A tryptophan, the bulkiest of the amino acids, ends the chain of this target, an IPT/TIG domain-containing protein from Bacteroidota. The binder is a nanobody of 114 residues.

Target sequence: MKKTLLLALAGIVFSCSKNDTPAPNPDPGVPGNPVTLRISSVSPEIGDPSATITITGTGFNLNAAANEVKAGNYTAAVKTASATTLVVTLPADMEGGLYDIIVKANNKVATSEDAFLCMRW

Starting nanobody: QVQLVESGGGLVQAGGSLRLSCAASGSIDSVEYAGWYRQAPGKQRELVAAILFGDRISYADSVKGRFTLSRDNAKNTVYLQMNSLKPEDTAVYYCNVKHGRHYWGQGTQVTVSS

In silico complex, binder last:
């Protein structure tokens, strides 16, 4: 008797839930593997020198010191890190201007163009 | 969506003055930021002066005391009064507005002869 096949068929009828990973990320990275390094937002988008900003994205290193973050040519200090969030402090000597935010992590580079406006008061 | 039209550039002798205007195609009351940038040949675009929501004004150190930024919300216009002009102020001046995204004007040339 092949009763096990009938049970498997019934399971198929109910399962839209077989081991599906929710992966509708517009990131062109490899499905089911480590996500691609991406920047999705920077907040606040306007601030002063020494501002603390939050970078949201994917593929960041969990070790804060293993992420390199720049605003243009200025290096930001990474305070905390997760796979999706970096909290960084901009340098106090940063000139006023509109800067790309650049994250280097896990031998990959991501850039958010015109991401942060630095105001000097 | 937002159109910016700069005017008021030109040729002026050192020590002279110019007033730049940036007219926006809509209310500037609710913008996050409005301001002026400049770009000299061979240099990167730099912030000159800006006004944030809540009327906080910032100036580049090189222009403090010489340049004054103001706005007229009824005319949807941002002004840059440039006094005591120096040859190093020679650049193309761009108006920029942030309303969700950044919008830029086409630029107006300022040339300061020595």
């Amino acid at each position: 008797m092949k009763k096990t096949l009938l049970l498997a068929l019934a399971g198929i009828v109910f399962s839209c839930s077989k081991n599906d990973t929710p992966a509708p990320n517009p990131d062109p990275g490899v499905p089911g593997n480590p996500v691609t390094l991406r920047i999705s937002s920077v907040s606040p988008e306007i601030g002063d020198p020494s501002a603390t900003i939050t970078i949201t994205g994917t593929g960041f290193n969990l070790n804060a010191a293993a992420n390199e973050v720049k605003a243009g040519n200025y290096t930001a200090a990474v305070k905390t890190a997760s796979a999706t969030t970096l909290v960084v402090t901009l340098p106090a000597d940063m000139e006023g201007g509109l800067y790309d935010i650049i994250v280097k992590a896990n031998n990959k580079v991501a850039t958010s163009e015109d991401a942060f406006l630095c105001m000097r008061w | 969506q937002v159109q910016l039209v700069e005017s008021g550039g030109g040729l002026v002798q050192a020590g002279g003055s110019l007033r730049l205007s940036c007219a926006a195609s809509g209310s500037i009351d609710s913008v996050e930021y409005a301001g002026w940038y400049r770009q000299a040949p061979g240099k990167q675009r730099e912030l000159v002066a800006a006004i944030l929501f809540g009327d906080r004004i910032s100036y580049a150190d090189s222009v403090k005391g010489r340049f004054t930024l103001s706005r007229d919300n009824a005319k949807n216009t941002v002004y840059l009064q440039m006094n005591s002009l120096k040859p190093e102020d020679t650049a193309v001046y761009y108006c920029n507005v942030k309303h969700g995204r950044h919008y830029w004007g086409q630029g107006t040339q300022v040339t300061v002869s020595s």

Every structure and every verdict of better or worse here comes from computation, not from measured binding. Residues are numbered sequentially along each chain, not by an antibody scheme, and CDR1 to CDR3 are the nanobody's variable loops. Mutations are always in the nanobody, and each variant is compared with the reference, the best design so far.

## Variant 1: Ile57 and Ser58

Problem: The starting design has no reliable pose, so its contacts are unknown. What happens when CDR2 changes isoleucine 57 to methionine and serine 58 to methionine?

Solution: The variant is predicted to bind worse. The flexible, nonpolar methionines bring no settled pose, leaving no contacts to explain why.

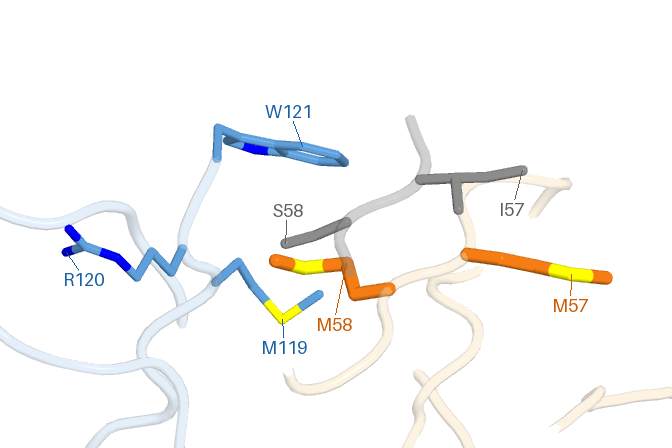
Methionines at 57 and 58 with target Met119, Arg120 and Trp121; close-ups show old side chains in gray, new ones in orange and target residues in blue. Throughout, dashed lines are the polar contacts of just the one model drawn; only those that persist from model to model count as bonds in the text.

## Variant 2: Leu52 and Lys98

Problem: How does the starting design respond to leucine 52 to glutamate in CDR2 and lysine 98 to arginine in CDR3?

Solution: Predicted binding is worse, and the pose stays uncertain. Arginine preserves a charge while glutamate puts one in place of a hydrophobic group, but their effects cannot be separated.

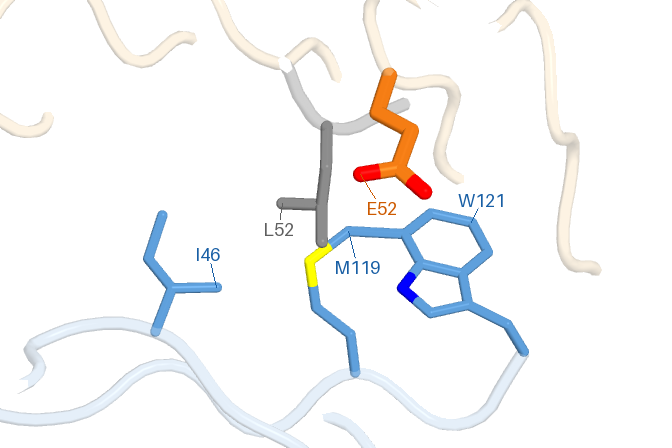
Leucine 52 to glutamate, with target Ile46, Met119 and Trp121.

## Variant 3: Tyr33, Ser58 and His102

Problem: What follows from one mutation per loop: tyrosine 33 to histidine, serine 58 to asparagine and histidine 102 to glutamine?

Solution: This combination is predicted to bind worse. Histidine offers a smaller, more polar ring than tyrosine, but without a dependable pose the cause is unclear.

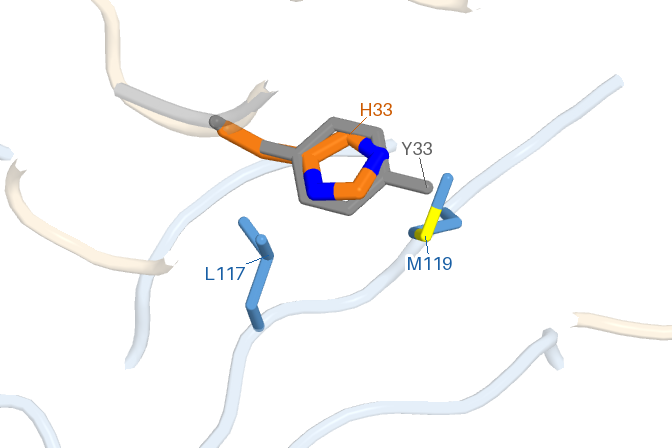
Tyrosine 33 to histidine, with target Leu117 and Met119 and the old binder laid onto the new pose.

## Variant 4: Tyr33 and Ser58

Problem: What if serine 58 to asparagine is paired instead with tyrosine 33 to glutamine, which removes the ring?

Solution: The prediction is again for worse binding, with no trustworthy contacts to interpret. The starting design remains the reference.

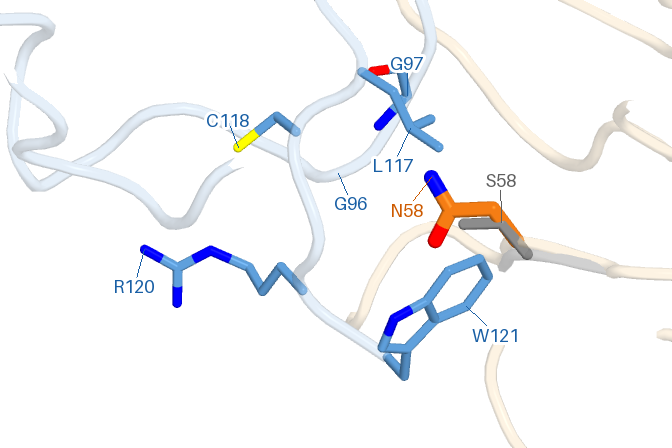
Serine 58 to asparagine, with target Leu117, Cys118, Arg120 and Trp121 and the old binder laid onto the new pose.

## Variant 5: Leu52 and Ser58

Problem: Aromatic rings can bury a broad surface. What do leucine 52 to tyrosine and serine 58 to phenylalanine achieve?

Solution: They are predicted to make binding worse. Added bulk in CDR2 yields no convincing placement, so the reason stays open.

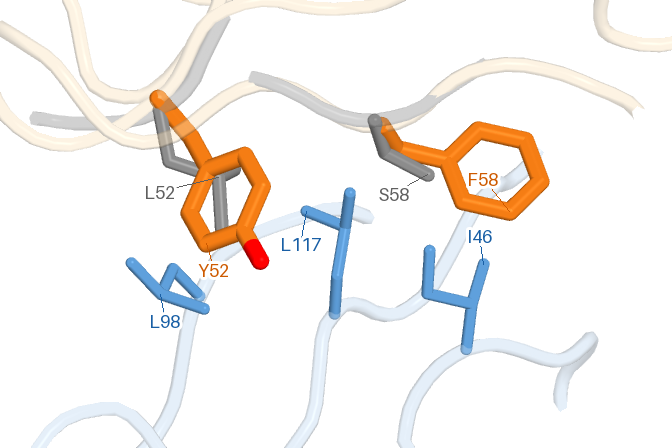
Tyrosine at 52 and phenylalanine at 58, with target Ile46, Leu98 and Leu117 and the old binder laid onto the new pose.

## Variant 6: Ser58 and His102

Problem: Still without known contacts, how does the starting design fare with serine 58 to aspartate and histidine 102 to asparagine?

Solution: It is predicted to bind far better, and this variant becomes the reference. A clear pose appears. Asp58 rests against target Met119 and Trp121 and hydrogen-bonds to the backbone of target Arg120. Asn102 lies against target Asp114 and hydrogen-bonds to its backbone. Short polar side chains suit exposed loop backbone and may fix the nanobody's position, though neither mutation can claim the gain alone.

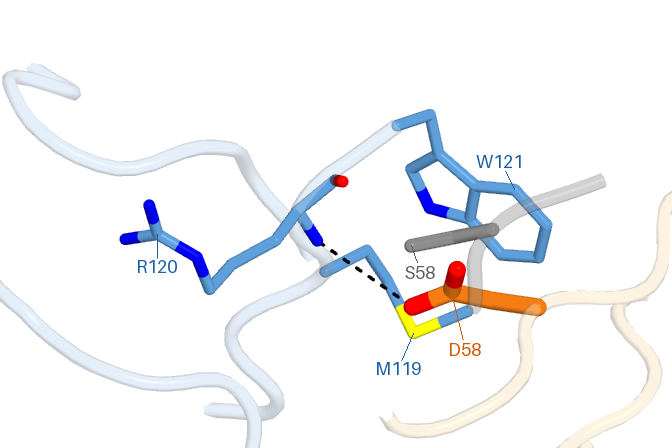
Serine 58 to aspartate, with target Met119, Arg120 and Trp121.

## Variant 7: Tyr33 and Arg56

Problem: In the new reference, Tyr33 covers target Ile46, Leu98 and Leu117, while Arg56 leans on target Trp121. What comes of tyrosine 33 to proline and arginine 56 to tyrosine?

Solution: Far worse binding is predicted, and the pose is no longer reliable. Proline probably cannot cover that hydrophobic patch and may distort CDR1, although the ring at 56 could contribute.

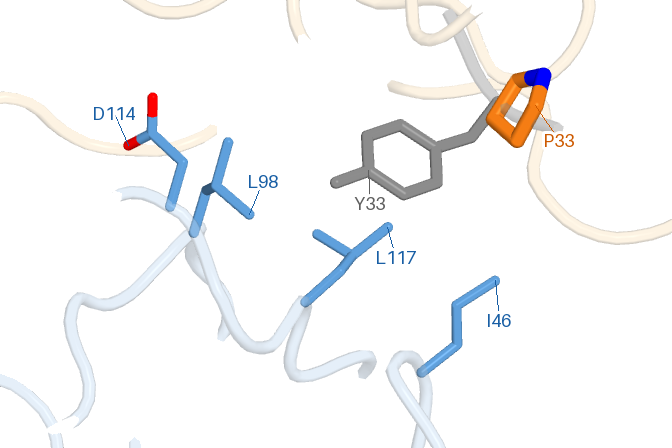
Tyrosine 33 to proline, with target Ile46, Leu98, Asp114 and Leu117 and the variant laid onto the earlier pose.

## Variant 8: Val31 and His99

Problem: Neither Val31 in CDR1 nor His99 in CDR3 steadily touches the target. Do valine 31 to alanine and histidine 99 to leucine matter?

Solution: The variant is predicted to bind better and takes over as the reference. Neither new residue makes a lasting contact. Elsewhere, framework Tyr37 gains a hydrogen bond to the backbone of target Leu98, while the nanobody's Ala50 loses contact with target Met119. The effect may be indirect, through loop shape.

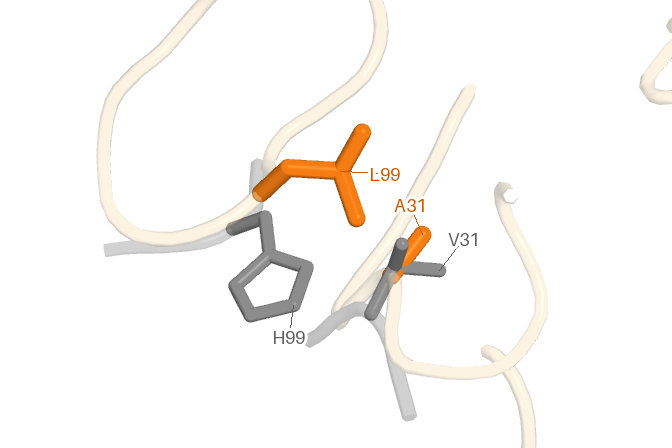
Valine 31 to alanine and histidine 99 to leucine, with no target residue close enough to draw.

## Variant 9: Asp29, Ser30 and Gly54

Problem: These residues also lack steady target contacts. What results from aspartate 29 to alanine and serine 30 to aspartate in CDR1, plus glycine 54 to aspartate in CDR2?

Solution: Predicted binding is better, and all three mutations join the reference. The new residues form no steady contacts either. Ala50 returns to target Met119 and the Tyr37 hydrogen bond disappears. Since this reverses the previous exchange, those contacts alone do not explain the gains.

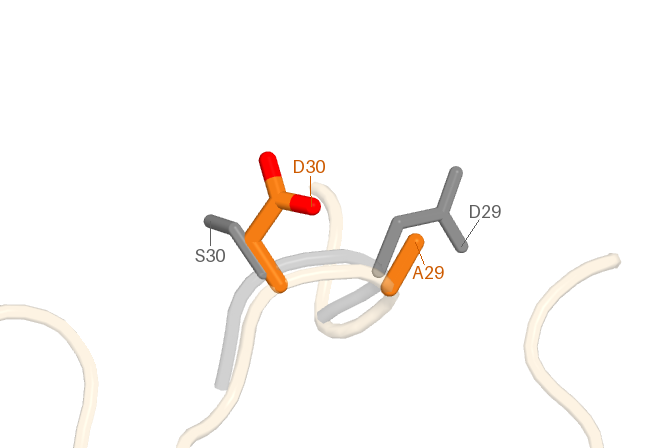
Aspartate 29 to alanine and serine 30 to aspartate, with the old binder laid onto the new pose and no target residue near enough to draw.

## Variant 10: Tyr33 and Asn96

Problem: Tyr33 still covers target Ile46, Leu98 and Leu117, and Asn96 in CDR3 grazes target Leu98. How do tyrosine 33 to leucine and asparagine 96 to glutamate fare?

Solution: The pair is predicted to bind far worse, with no dependable pose. Leucine may be a poor substitute for a broad ring, and glutamate may bring an unwelcome charge beside the hydrophobic patch.

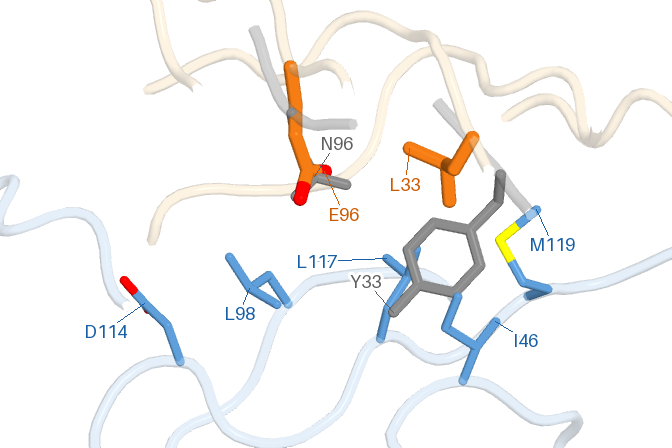
Leucine at 33 and glutamate at 96, with target Ile46, Leu98, Asp114, Leu117 and Met119.

## Variant 11: Arg56, Asp58 and Arg101

Problem: Arg56 touches target Trp121, Asp58 now lies against target Met119 and Arg120 with its backbone hydrogen bond intact, and Arg101 has no steady partner. What about arginine 56 to glutamine, aspartate 58 to glycine and arginine 101 to proline?

Solution: Binding is predicted to be worse. Gln56 and Pro101 make no steady contact, and Gly58 only brushes target Met119 and Trp121. The lost hydrogen bond is a plausible cause, though not an isolated one.

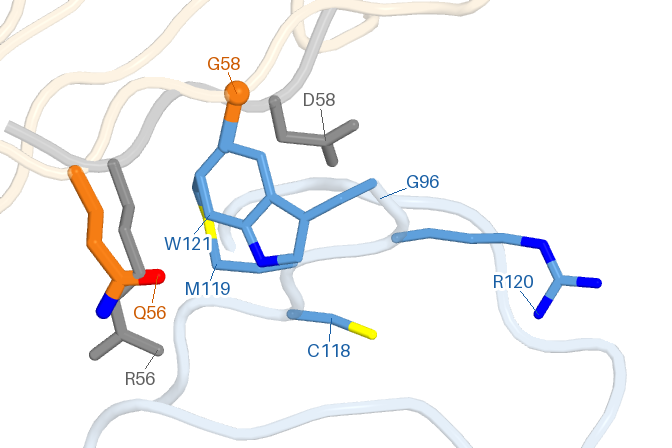
Glycine at 58 and glutamine at 56, with target Met119, Arg120 and Trp121.

## Variant 12: Tyr33 and Asn96

Problem: Tyr33 sits on the target's hydrophobic patch, with Asn96 at its edge. What if tyrosine 33 to leucine comes with asparagine 96 to leucine?

Solution: Here too the prediction is far worse binding and an uncertain pose. Charge at 96 therefore cannot explain both this result and variant 10. The two share the loss of the ring, but also the loss of Asn96.

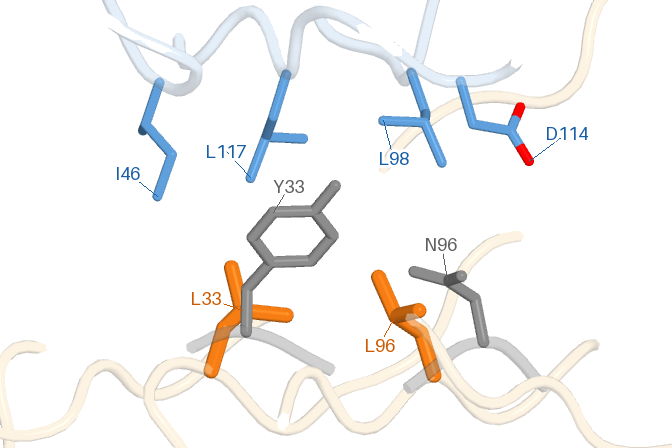
Leucines at 33 and 96, with target Ile46, Leu98, Asp114 and Leu117.

## Variant 13: Arg56, Asp58 and Asn102

Problem: Arg56 meets target Trp121, while Asp58 and Asn102 bond to the backbone of target Arg120 and Asp114, respectively. What follows arginine 56 to asparagine, aspartate 58 to threonine and asparagine 102 to phenylalanine?

Solution: The variant is predicted to bind far worse and has no settled pose. Branched threonine may miss aspartate's bonding geometry, and phenylalanine's side chain cannot hydrogen-bond, so both anchors may be disturbed.

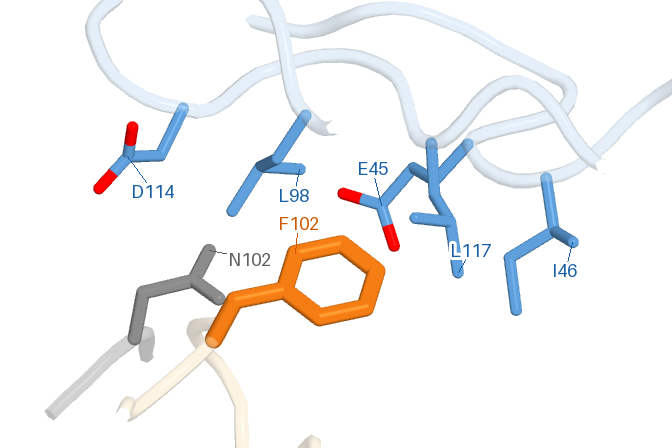
Asparagine 102 to phenylalanine, with target Glu45, Ile46, Leu98, Asp114 and Leu117.

## Variant 14: Arg101 and Asn102

Problem: Arg101 has no steady contact, whereas Asn102 holds target Asp114. What is the effect of arginine 101 to threonine and asparagine 102 to glycine?

Solution: Predicted binding is about the same, and the reference stands. Neither new residue steadily touches the target, and Tyr37 loses contact with target Gly97. The Asn102 hydrogen bond thus looks dispensable, which points tentatively to Asp58, or to removing His102, as the source of the gain in variant 6.

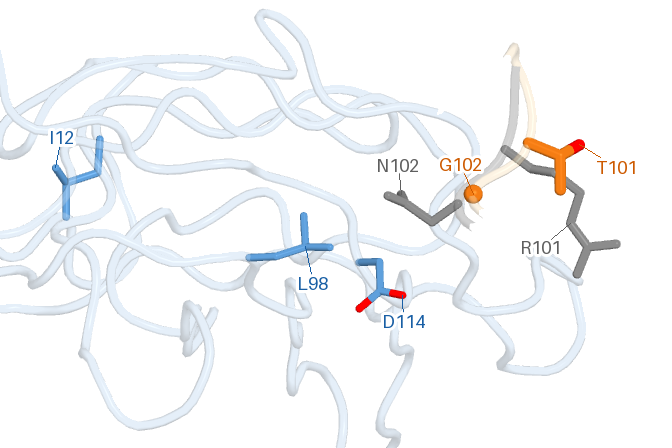
Glycine at 102 and threonine at 101, with target Leu98 and Asp114.

## Variant 15: Arg56, Ile57 and Arg101

Problem: Arg56 rests on target Trp121, Ile57 skims target Met119, and Arg101 lacks a steady partner. How do arginine 56 to asparagine, isoleucine 57 to methionine and arginine 101 to lysine compare?

Solution: They leave predicted binding essentially unchanged and are not kept. Asn56 and Met57 only graze target Met119, and Lys101 makes no steady contact. Arginine's contact with the tryptophan seems optional, shifting suspicion in variant 13 toward positions 58 and 102.

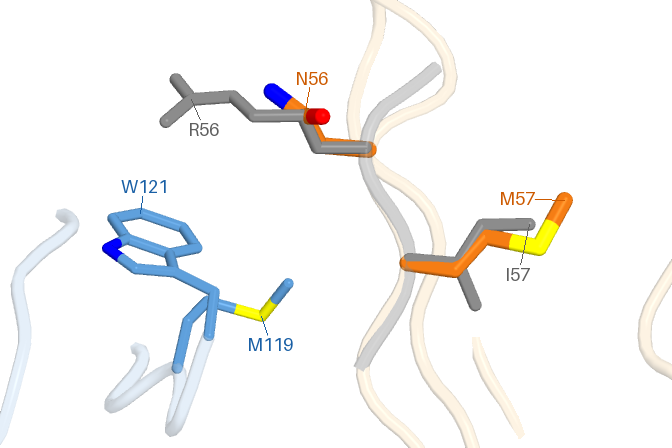
Asparagine at 56 and methionine at 57, with target Met119 and Trp121.

## Variant 16: Ala50 and Leu52

Problem: In CDR2, Ala50 touches target Met119, and Leu52 nestles among target Ile46, Met119 and Trp121. What do alanine 50 to valine and leucine 52 to phenylalanine do?

Solution: The result is predicted to bind far worse. Val50 still meets target Met119, while Phe52 keeps target Ile46 and Met119 but trades Trp121 for Leu117. Asp58 loses its contact and hydrogen bond with target Arg120 and touches Trp121 instead. The extra bulk probably displaces the target's tail.

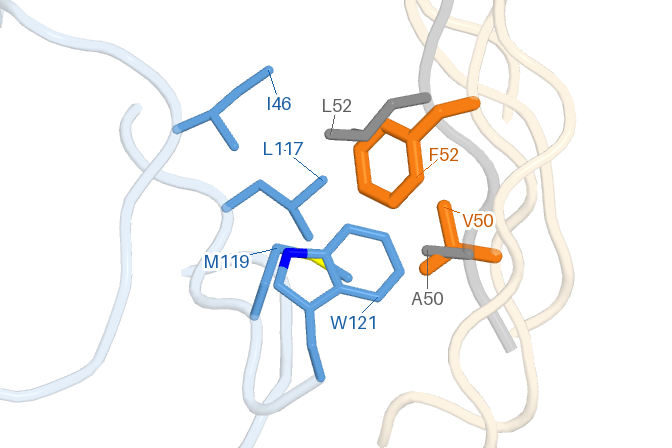
Phenylalanine at 52 and valine at 50, with target Ile46, Leu117, Met119 and Trp121.

## Variant 17: Arg56, Asp58 and Asn96

Problem: Arg56, Asp58 and Asn96 meet target Trp121, Arg120 and Leu98, respectively, the last only lightly. What happens with arginine 56 to methionine, aspartate 58 to glutamate and asparagine 96 to glycine?

Solution: Predicted binding is far worse, and no reliable pose remains. Glutamate keeps the charge but may be too long for the backbone bond. Glycine could also loosen CDR3, so the cause is unresolved.

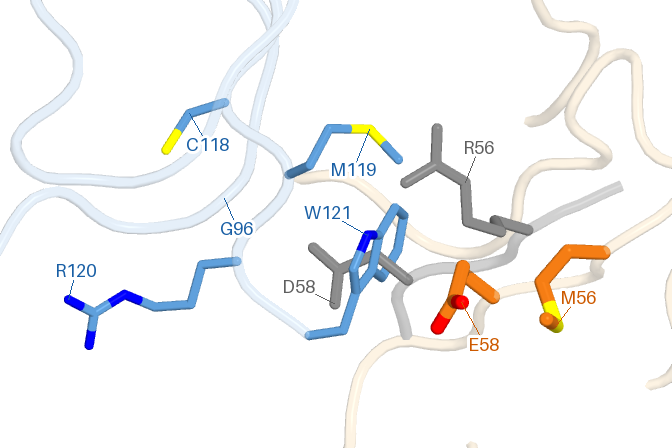
Glutamate at 58 and methionine at 56, with target Met119, Arg120 and Trp121.

## What the target wants

The best design is variant 9, which includes the mutations of variants 6 and 8. It has a confident modelled interface and is predicted to bind far better than the start.

Final nanobody: QVQLVESGGGLVQAGGSLRLSCAASGSIADAEYAGWYRQAPGKQRELVAAILFDDRIDYADSVKGRFTLSRDNAKNTVYLQMNSLKPEDTAVYYCNVKLGRNYWGQGTQVTVSS

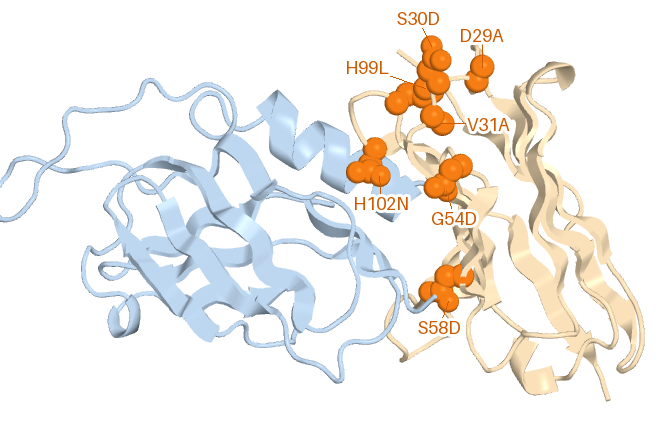
The final complex, with the target pale blue, the nanobody pale orange and the side chains that differ from the start as orange spheres.

The predictions favor a hydrophobic core: tyrosine at 33 over target Ile46, Leu98 and Leu117, with alanine at 50 and leucine at 52 against target Met119. Beside it they favor aspartate at 58, bonded to the backbone of target Arg120.

Several unchanged nanobody residues complete the modelled interface. Framework Tyr37, Leu47 and Trp104 cover the target's stretch from Gly96 to Leu98. Trp104 also hydrogen-bonds to target Asp114, which forms a salt bridge with framework Arg45. The nanobody's Lys98 pairs with target Glu45, while its Glu32 sits near that same negative charge, a possible repulsion left untested.

Positions 56, 57 and 101 tolerate some change, and 102 accepts asparagine or glycine. Since mutations always came in groups, the warnings are inferences: the predictions argue against removing the tyrosine at 33, enlarging 50 and 52 together, and replacing Asp58 or Asn96.